Side-chain replacements in a nanobody against a bacterial RelE/ParE family toxin

A tyrosine flanked by acidic side chains marked the helical site that a nanobody covered on its target, a RelE/ParE family toxin from a bacterial type II toxin-antitoxin system. All structures and outcomes described here were computed, and none was confirmed by experiment.

The target sequence was: MAYKLAIPEHTEHQIDKCISYIVNTLRNPSAASAVLDDIEHAYDLLEETAESFAFCKDPYLQSKGYRKLTLEKHDYVFIYRVDGETVYLAGFFHMLENYRTKL

The starting nanobody was: QVQLVESGGGMVQPGGSLRLSCAASGFNISLRKMHWVRRAPGKGPEWVSTIAPFSFFISYADSVEGRFTISRDNAKNTLYLQMNSLKPEDTALYYCAKPKRGLDGSIKFYWGQGTQVTVSS

A model of the two together, with the target as the first chain:
């Protein structure tokens, strides 16, 4: 089963902001590269099997059909939903963020 | 689904320049790591350059660093390779490549058909 990713500009900006912080503020391009690799792994998982991952536990997000995919090696999550054959990547967050208010 | 189409190759004299293009469809090029790879006559694939998402990381093979520049135009969903100061050893079929990690952890690549670059007097 294959899905197409729809990645809105705000989600691209969230990723950009995360990686820019690691590169420019933390001065750790090696870590930033590792996070990017983990993100691309998540893209591949979603394109293949997006409906395998759990819905968000937050009742509001769950009622909207949002699912959560935690990166394999880093403390970041994608919040997304599936509409037919399309995966809409609604946001990218650190696990400790209060992302309910940002969706 | 995923399609990559390379263009811009040709014949050029040593010291000349070419700009290769890779038009992508089926995915957003700005969000994915992209590579240029070349295959010289009688040789296997040789990595040339990599550009990471958002252009945070750009790297080159030692043999081309300082002469080649990888870039992308996100609005056109197109990857570029500007090749300057070309040498006969740069003669090859040039491909752009997009990696994909399978569920089993293996790495596969999507490739285009390639574009031929020939550097000779």
């Amino acid at each position: 089963m294959a899905y197409k990713l729809a990645i809105p500009e705000h989600t691209e900006h969230q990723i950009d902001k995360c990686i820019s912080y690691i590169v420019n503020t933390l001065r750790n391009p090696s870590a930033a590269s590792a996070v990017l690799d983990d993100i691309e792994h998540a893209y591949d998982l979603l394109e293949e099997t997006a409906e395998s991952f759990a819905f968000c536990k937050d009742p509001y997000l769950q009622s909207k059909g949002y699912r959560k995919l935690t990166l394999e090696k880093h403390d970041y999550v994608f919040i997304y939903r599936v509409d037919g054959e399309t995966v809409y990547l609604a946001g990218f967050f650190h696990m400790l963020e209060n992302y309910r208010t940002k969706l | 689904q995923v399609q990559l189409v390379e263009s811009g190759g040709g014949m050029v004299q040593p010291g000349g320049s070419l700009r290769l293009s890779c038009a992508a469809s089926g995915f957003n090029i700005s969000l994915r790591k992209m590579h240029w790879v070349r295959r010289a006559p009688g040789k296997g694939p040789e990595w040339v350059s990599t550009i990471a998402p958002f252009s945070f990381f750009i790297s080159y093979a030692d043999s081309v660093e300082g002469r080649f520049t990888i870039s992308r135009d996100n609005a056109k969903n197109t990857l570029y390779l500007q090749m300057n100061s070309l040498k006969p050893e740069d003669t090859a079929l040039y491909y752009c490549a997009k990696p994909k990690r399978g569920l089993d952890g293996s790495i596969k690549f999507y490739w285009g058909q390639g574009t031929q670059v020939t550097v000779s007097s």

Each step was made on the parent, meaning the best design up to that point. The first changed the binder's CDR2 loop: Phe54 to Asn, Phe56 to Leu and Phe57 to Ser. Phe54 had rested on target Glu12, Ile15 and Asp16, Phe56 on Ile19 and Ser20, and Phe57 on Pro29, Ala32, Ser33 and Leu36. The variant scored below the parent. It could not be placed reliably, perhaps because so much nonpolar surface was removed at once.

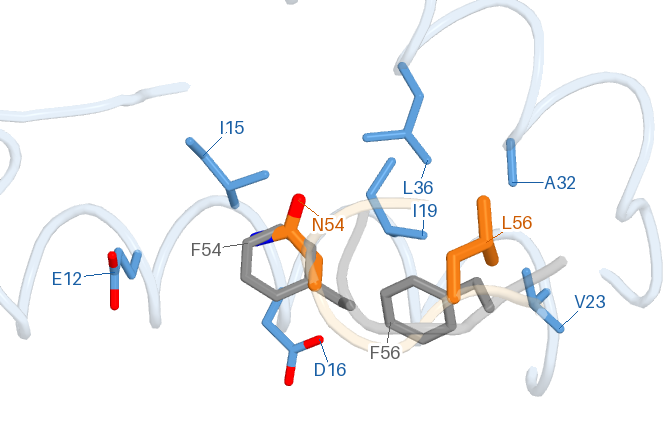
Phe54 to Asn and Phe56 to Leu near target Ile15, Asp16 and Ile19, with old side chains gray, new ones orange and target residues blue. Dashes in these pictures mark polar contacts in a single prediction; the text follows the consensus of the predictions, so the two can differ.

The second step changed Leu31 to Met in CDR1, where the leucine had touched target Ile7, Glu12 and the central tyrosine, Tyr43. The calculation favored the replacement, and it was carried forward. Methionine kept Ile7 and Tyr43 and exchanged Glu12 for Leu5, suggesting that its longer, flexible chain reached further into this nonpolar patch.

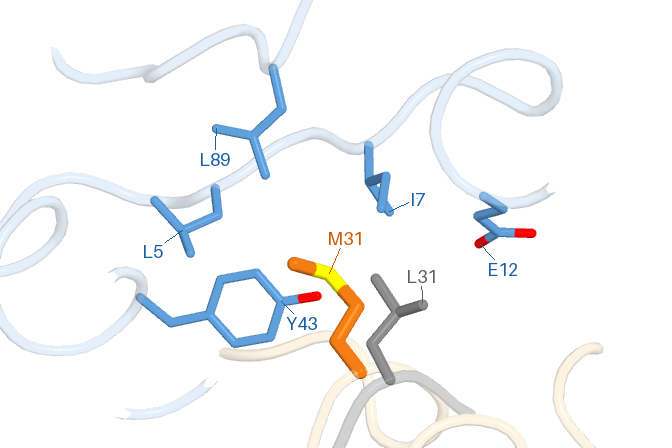
Leu31 to Met among target Leu5, Ile7, Glu12 and Tyr43.

Met31 to Ser then altered the same residue, which lay against target Leu5, Ile7 and Tyr43. This design scored far below the parent. Serine only grazed Ile7, Glu40 and Tyr43, and was probably too small to fill the space.

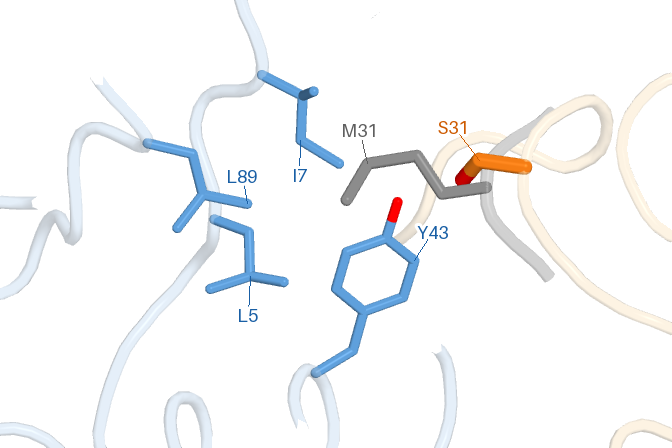
Met31 to Ser beside target Leu5, Ile7 and Tyr43.

Lys33 to Asn replaced a binder residue that formed a salt bridge with target Asp37 and a backbone hydrogen bond to Glu40. It was strongly disfavored by the calculation. No dependable binding geometry emerged, plausibly because the short, neutral amide could not reproduce the charge pair.

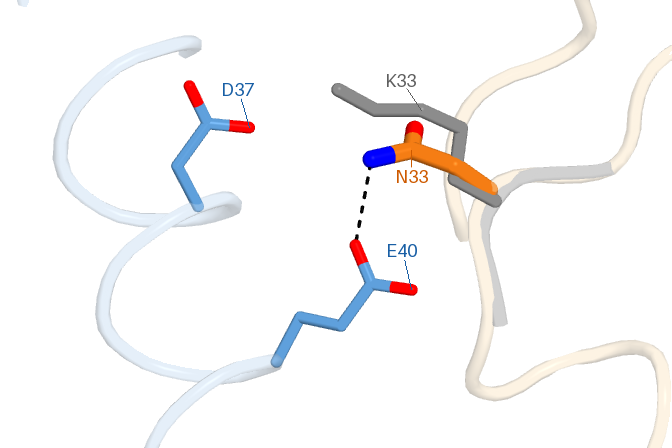
Lys33 to Asn near target Asp37 and Glu40.

The next replacement was Arg32 to His. The arginine had lain against target Tyr43 while pairing with the acidic group of Glu40, Asp44 and Glu47. The change was expected to hurt severely, and the nanobody's position on the target became uncertain. Histidine, shorter and mostly uncharged, was presumably unable to span these carboxylates.

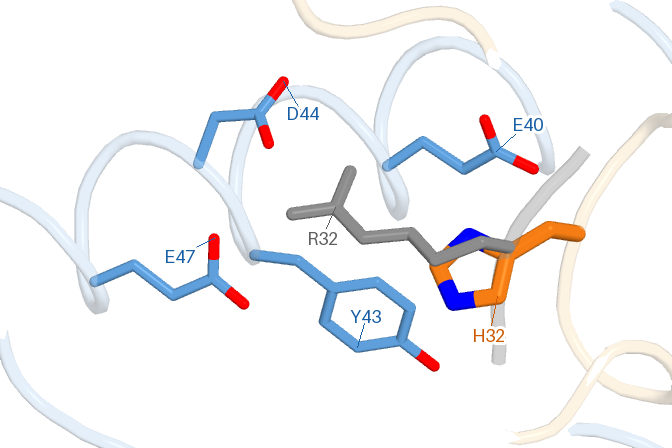
Arg32 to His facing target Glu40, Tyr43, Asp44 and Glu47.

The sixth step combined Met31 to His with Phe56 to Tyr. The methionine had contacted target Leu5, Ile7 and Tyr43, and the phenylalanine, in this parent, Asp16, Ile19 and Leu36. The pair scored above the parent and took its place. His31 lay against Ile7, Glu12 and Tyr43 and hydrogen bonded to Glu12, while Tyr56 touched Ile19 and Ser20 and hydrogen bonded to Asp16. Polar rings appeared to suit these borders between nonpolar and acidic surface, although neither could be credited alone.

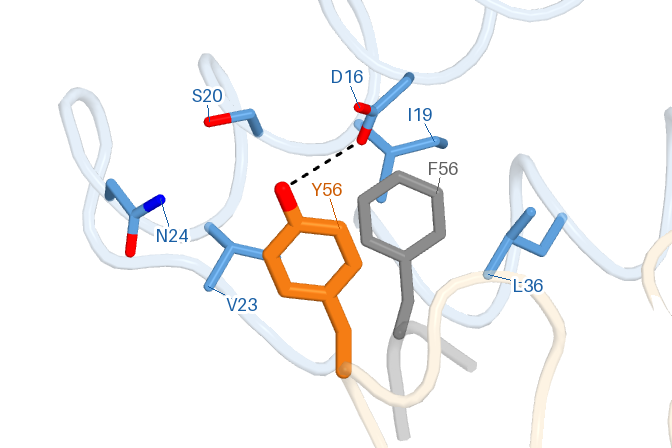
Phe56 to Tyr beside target Asp16, Ile19 and Ser20.

Asn28 to Thr, Pro53 to Leu and Lys100 to Arg were introduced together. Asn28 had no lasting contact in the parent, Pro53 sat on target Leu36 and Glu40, and Lys100 in CDR3 paired with Glu48. The calculation disfavored the combination. All three positions kept the same relationship to the target, so the contacts did not explain the decline.

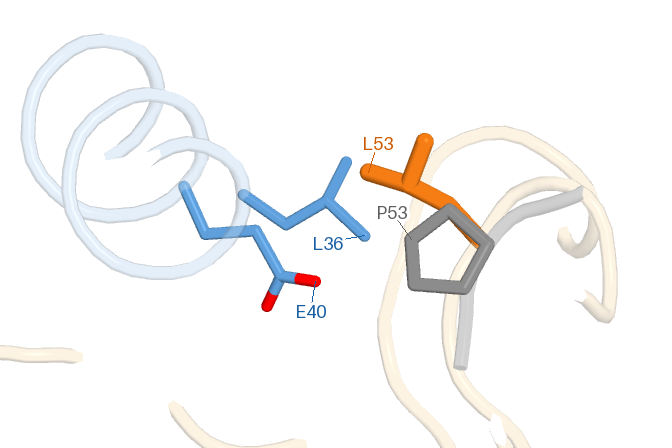
Pro53 to Leu against target Leu36 and Glu40.

Pro53 to Leu was next paired with Leu103 to Ala. The proline had rested on target Leu36 and Glu40, and the CDR3 leucine had brushed Leu45, Glu48 and Thr49. The result scored below the parent. Leu53 retained the proline's partners, but Ala103 made no stable contact. Binder His31 also lost its packing against target Glu12, and binder Arg101 its hydrogen bond to His41, hinting at a wider shift in the fit.

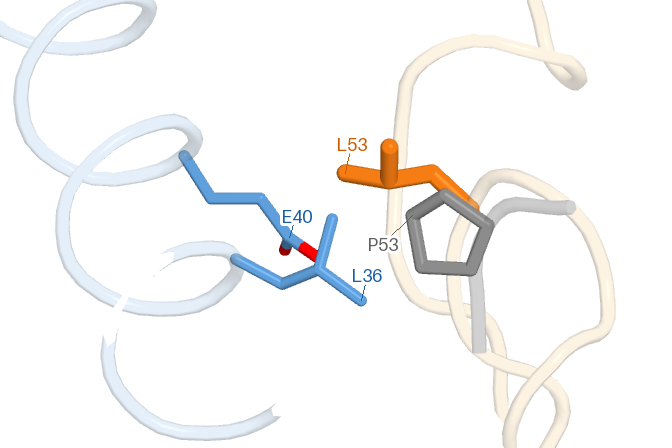
Pro53 to Leu with target Leu36 and Glu40 alongside.

The ninth step changed Tyr56 to Pro and Phe57 to Met. The tyrosine had engaged target Asp16, Ile19 and Ser20, and the phenylalanine Pro29, Ala32, Ser33 and Leu36. The variant scored about level with the parent, which was retained. Pro56 had no persistent partner, Met57 exchanged Leu36 for Val23, and binder Lys33 gained a hydrogen bond to target Ser33 and packing against Glu40. These gains may have offset the missing tyrosine.

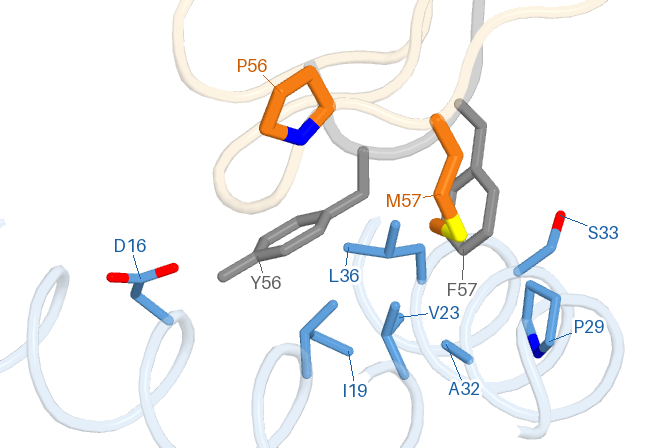
Tyr56 to Pro and Phe57 to Met near target Asp16, Val23, Pro29 and Leu36.

In CDR3, Lys98 to Tyr accompanied Arg101 to Lys. Lys98 had only skimmed target Asp44. Arg101 had packed against and hydrogen bonded to target His41, made a backbone hydrogen bond to Asp44, and paired with Glu72 near the like-charged Lys73. Together the replacements were expected to hurt. Tyr98 found no lasting partner, and Lys101 lacked the His41 hydrogen bond and Glu72 salt bridge, which may have required arginine's broader charged group. Among other shifts, binder Lys100 moved from target Glu48 to Asp44, and CDR2 lost contact with Ile15 and Pro29.

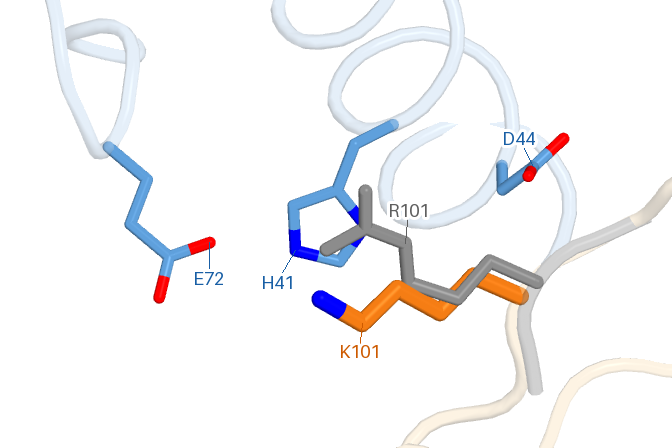
Arg101 to Lys near target His41, Asp44 and Glu72.

The following step made three replacements: Arg32 to Tyr, Phe54 to Leu and Phe57 to Ile. Arg32 had met target Tyr43, Asp44 and Glu47, Phe54 had touched Ile15, and Phe57 had covered the patch from Pro29 to Leu36. The calculation placed this design far below the parent. Tyr32 lay on Glu40 and Tyr43 without salt bridges, Leu54 moved to Asp16, and Ile57 traded Leu36 for Val23. The lost charge was a likely cause, given the earlier result with histidine at position 32.

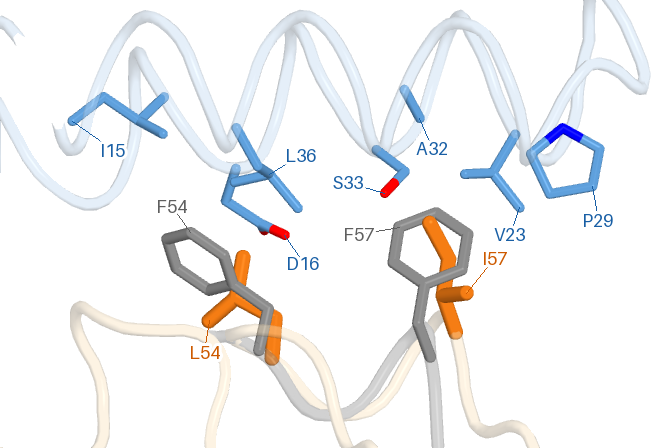
Phe54 to Leu and Phe57 to Ile near target Ile15, Asp16, Val23 and Leu36.

Leu103 to Ala was then made alone, shortening the binder side chain that lightly touched target Leu45, Glu48 and Thr49. It was disfavored by the calculation. Alanine held no consistent contact, so even this peripheral leucine seemed to contribute, and its removal could have accounted for the outcome of the eighth step.

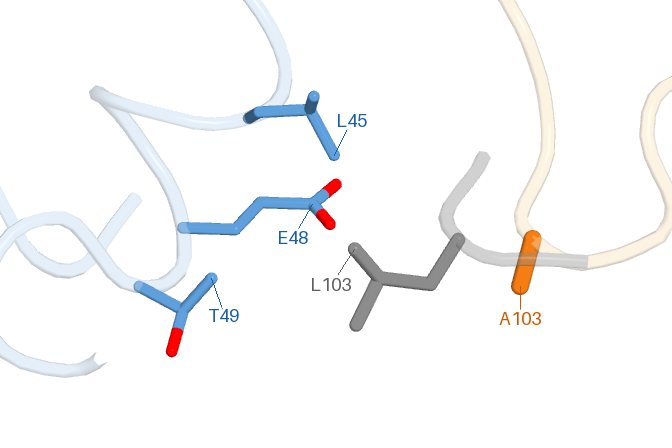
Leu103 to Ala beside target Leu45, Glu48 and Thr49.

Tyr56 to His exchanged the ring that hydrogen bonded to target Asp16 and lay over Ile19 and Ser20. The histidine variant scored below the parent. Its partners were unchanged and offered no clear explanation, though the smaller ring may have covered them less well.

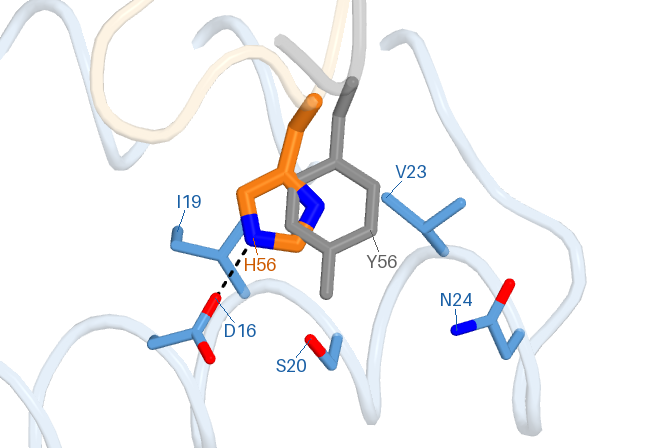
Tyr56 to His over target Asp16, Ile19 and Ser20.

Arg32 to Trp was combined with Phe54 to His. The arginine had rested on target Tyr43 and bridged to Asp44 and Glu47, while the phenylalanine had contacted Ile15. This pair was heavily disfavored. Trp32 packed against Glu40 and Tyr43, His54 against Asp16, and binder Arg101 lost its bonds to target His41 and Glu72. Once more, a ring at position 32 apparently could not stand in for a positive charge.

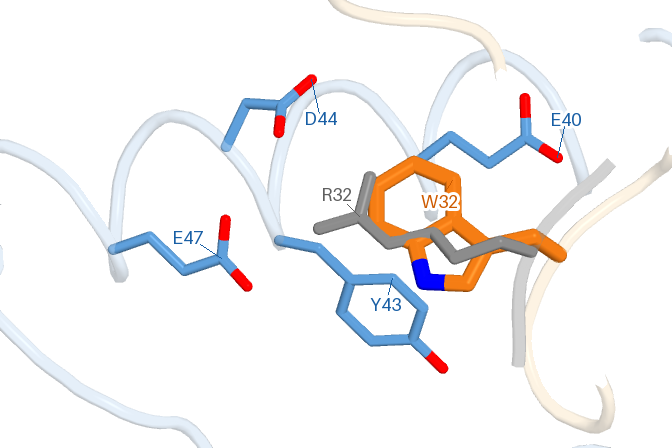
Arg32 to Trp among target Glu40, Tyr43, Asp44 and Glu47.

Another step joined Phe57 to Ile with Lys100 to Arg. The phenylalanine had covered target Pro29, Ala32, Ser33 and Leu36, and the lysine had paired with Glu48. The computed effect was neutral, and the parent stayed. Ile57 reached Val23 in place of Leu36 and Arg100 preserved the salt bridge, suggesting that both positions tolerated similar chemistry.

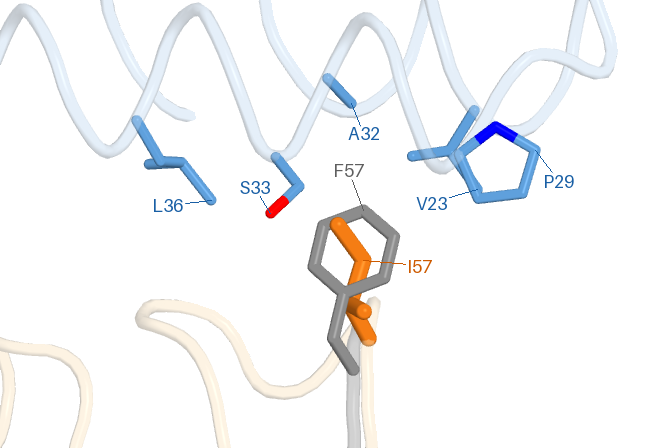
Phe57 to Ile near target Val23, Pro29, Ala32, Ser33 and Leu36.

Adjacent CDR2 residues were then changed: Pro53 to Leu, Phe54 to Leu and Ser55 to Gly. Pro53 had touched target Leu36 and Glu40, Phe54 had touched Ile15, and Ser55 had no regular partner. The combination was expected to help and was adopted. Leu53 now lay on Leu36 and Tyr43, and Leu54 on Glu12 and Ile15. Binder His31 gained a hydrogen bond to target Tyr43, and framework Val2 met target Met1. Gly55 made no stable contact, but since each leucine had appeared in disfavored designs, its flexibility may have let the loop seat them differently. No variant isolated that effect.

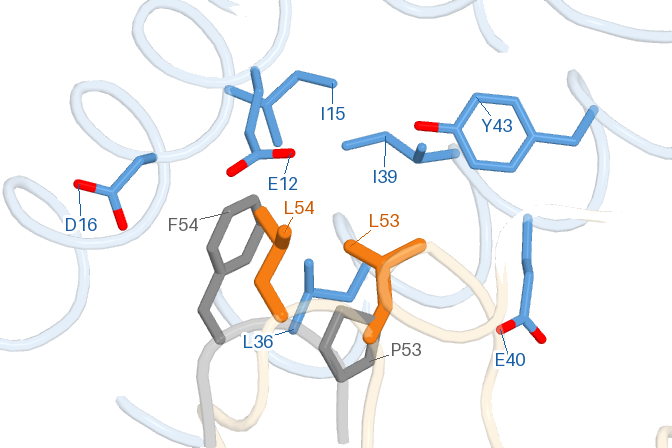
Pro53 to Leu and Phe54 to Leu near target Glu12, Ile15, Leu36 and Tyr43.

This design was the best overall, carrying His31, Leu53, Leu54, Gly55 and Tyr56. It scored far above the starting nanobody, and its interface was predicted with moderate confidence.

Its sequence was: QVQLVESGGGMVQPGGSLRLSCAASGFNISHRKMHWVRRAPGKGPEWVSTIALLGYFISYADSVEGRFTISRDNAKNTLYLQMNSLKPEDTALYYCAKPKRGLDGSIKFYWGQGTQVTVSS

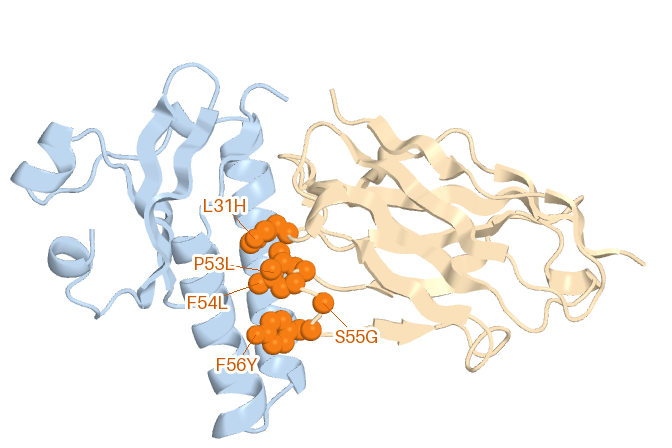
The final complex, with the target pale blue, the binder pale orange and side chains differing from the start shown as orange spheres.

Overall, the predictions favored a binder that met the target's acidic face with positive charge: Arg32 against Asp44 and Glu47, Lys33 against Asp37, a basic residue at 100 against Glu48, and probably arginine at 101 against His41 and Glu72. They also favored a substantial side chain at binder position 31 beside target Ile7 and Tyr43, with histidine doing best when accompanied by Tyr56 at target Asp16. Nonpolar cover completed the preferred interface, supplied by leucines at 53 and 54 next to Gly55, a sizeable hydrophobic residue at 57, and Leu103 at the rim. The changes they argued against most strongly were shrinking position 31 to serine and removing the charge at 32 or 33, with a lesser penalty for stripping all three aromatic rings from CDR2 together.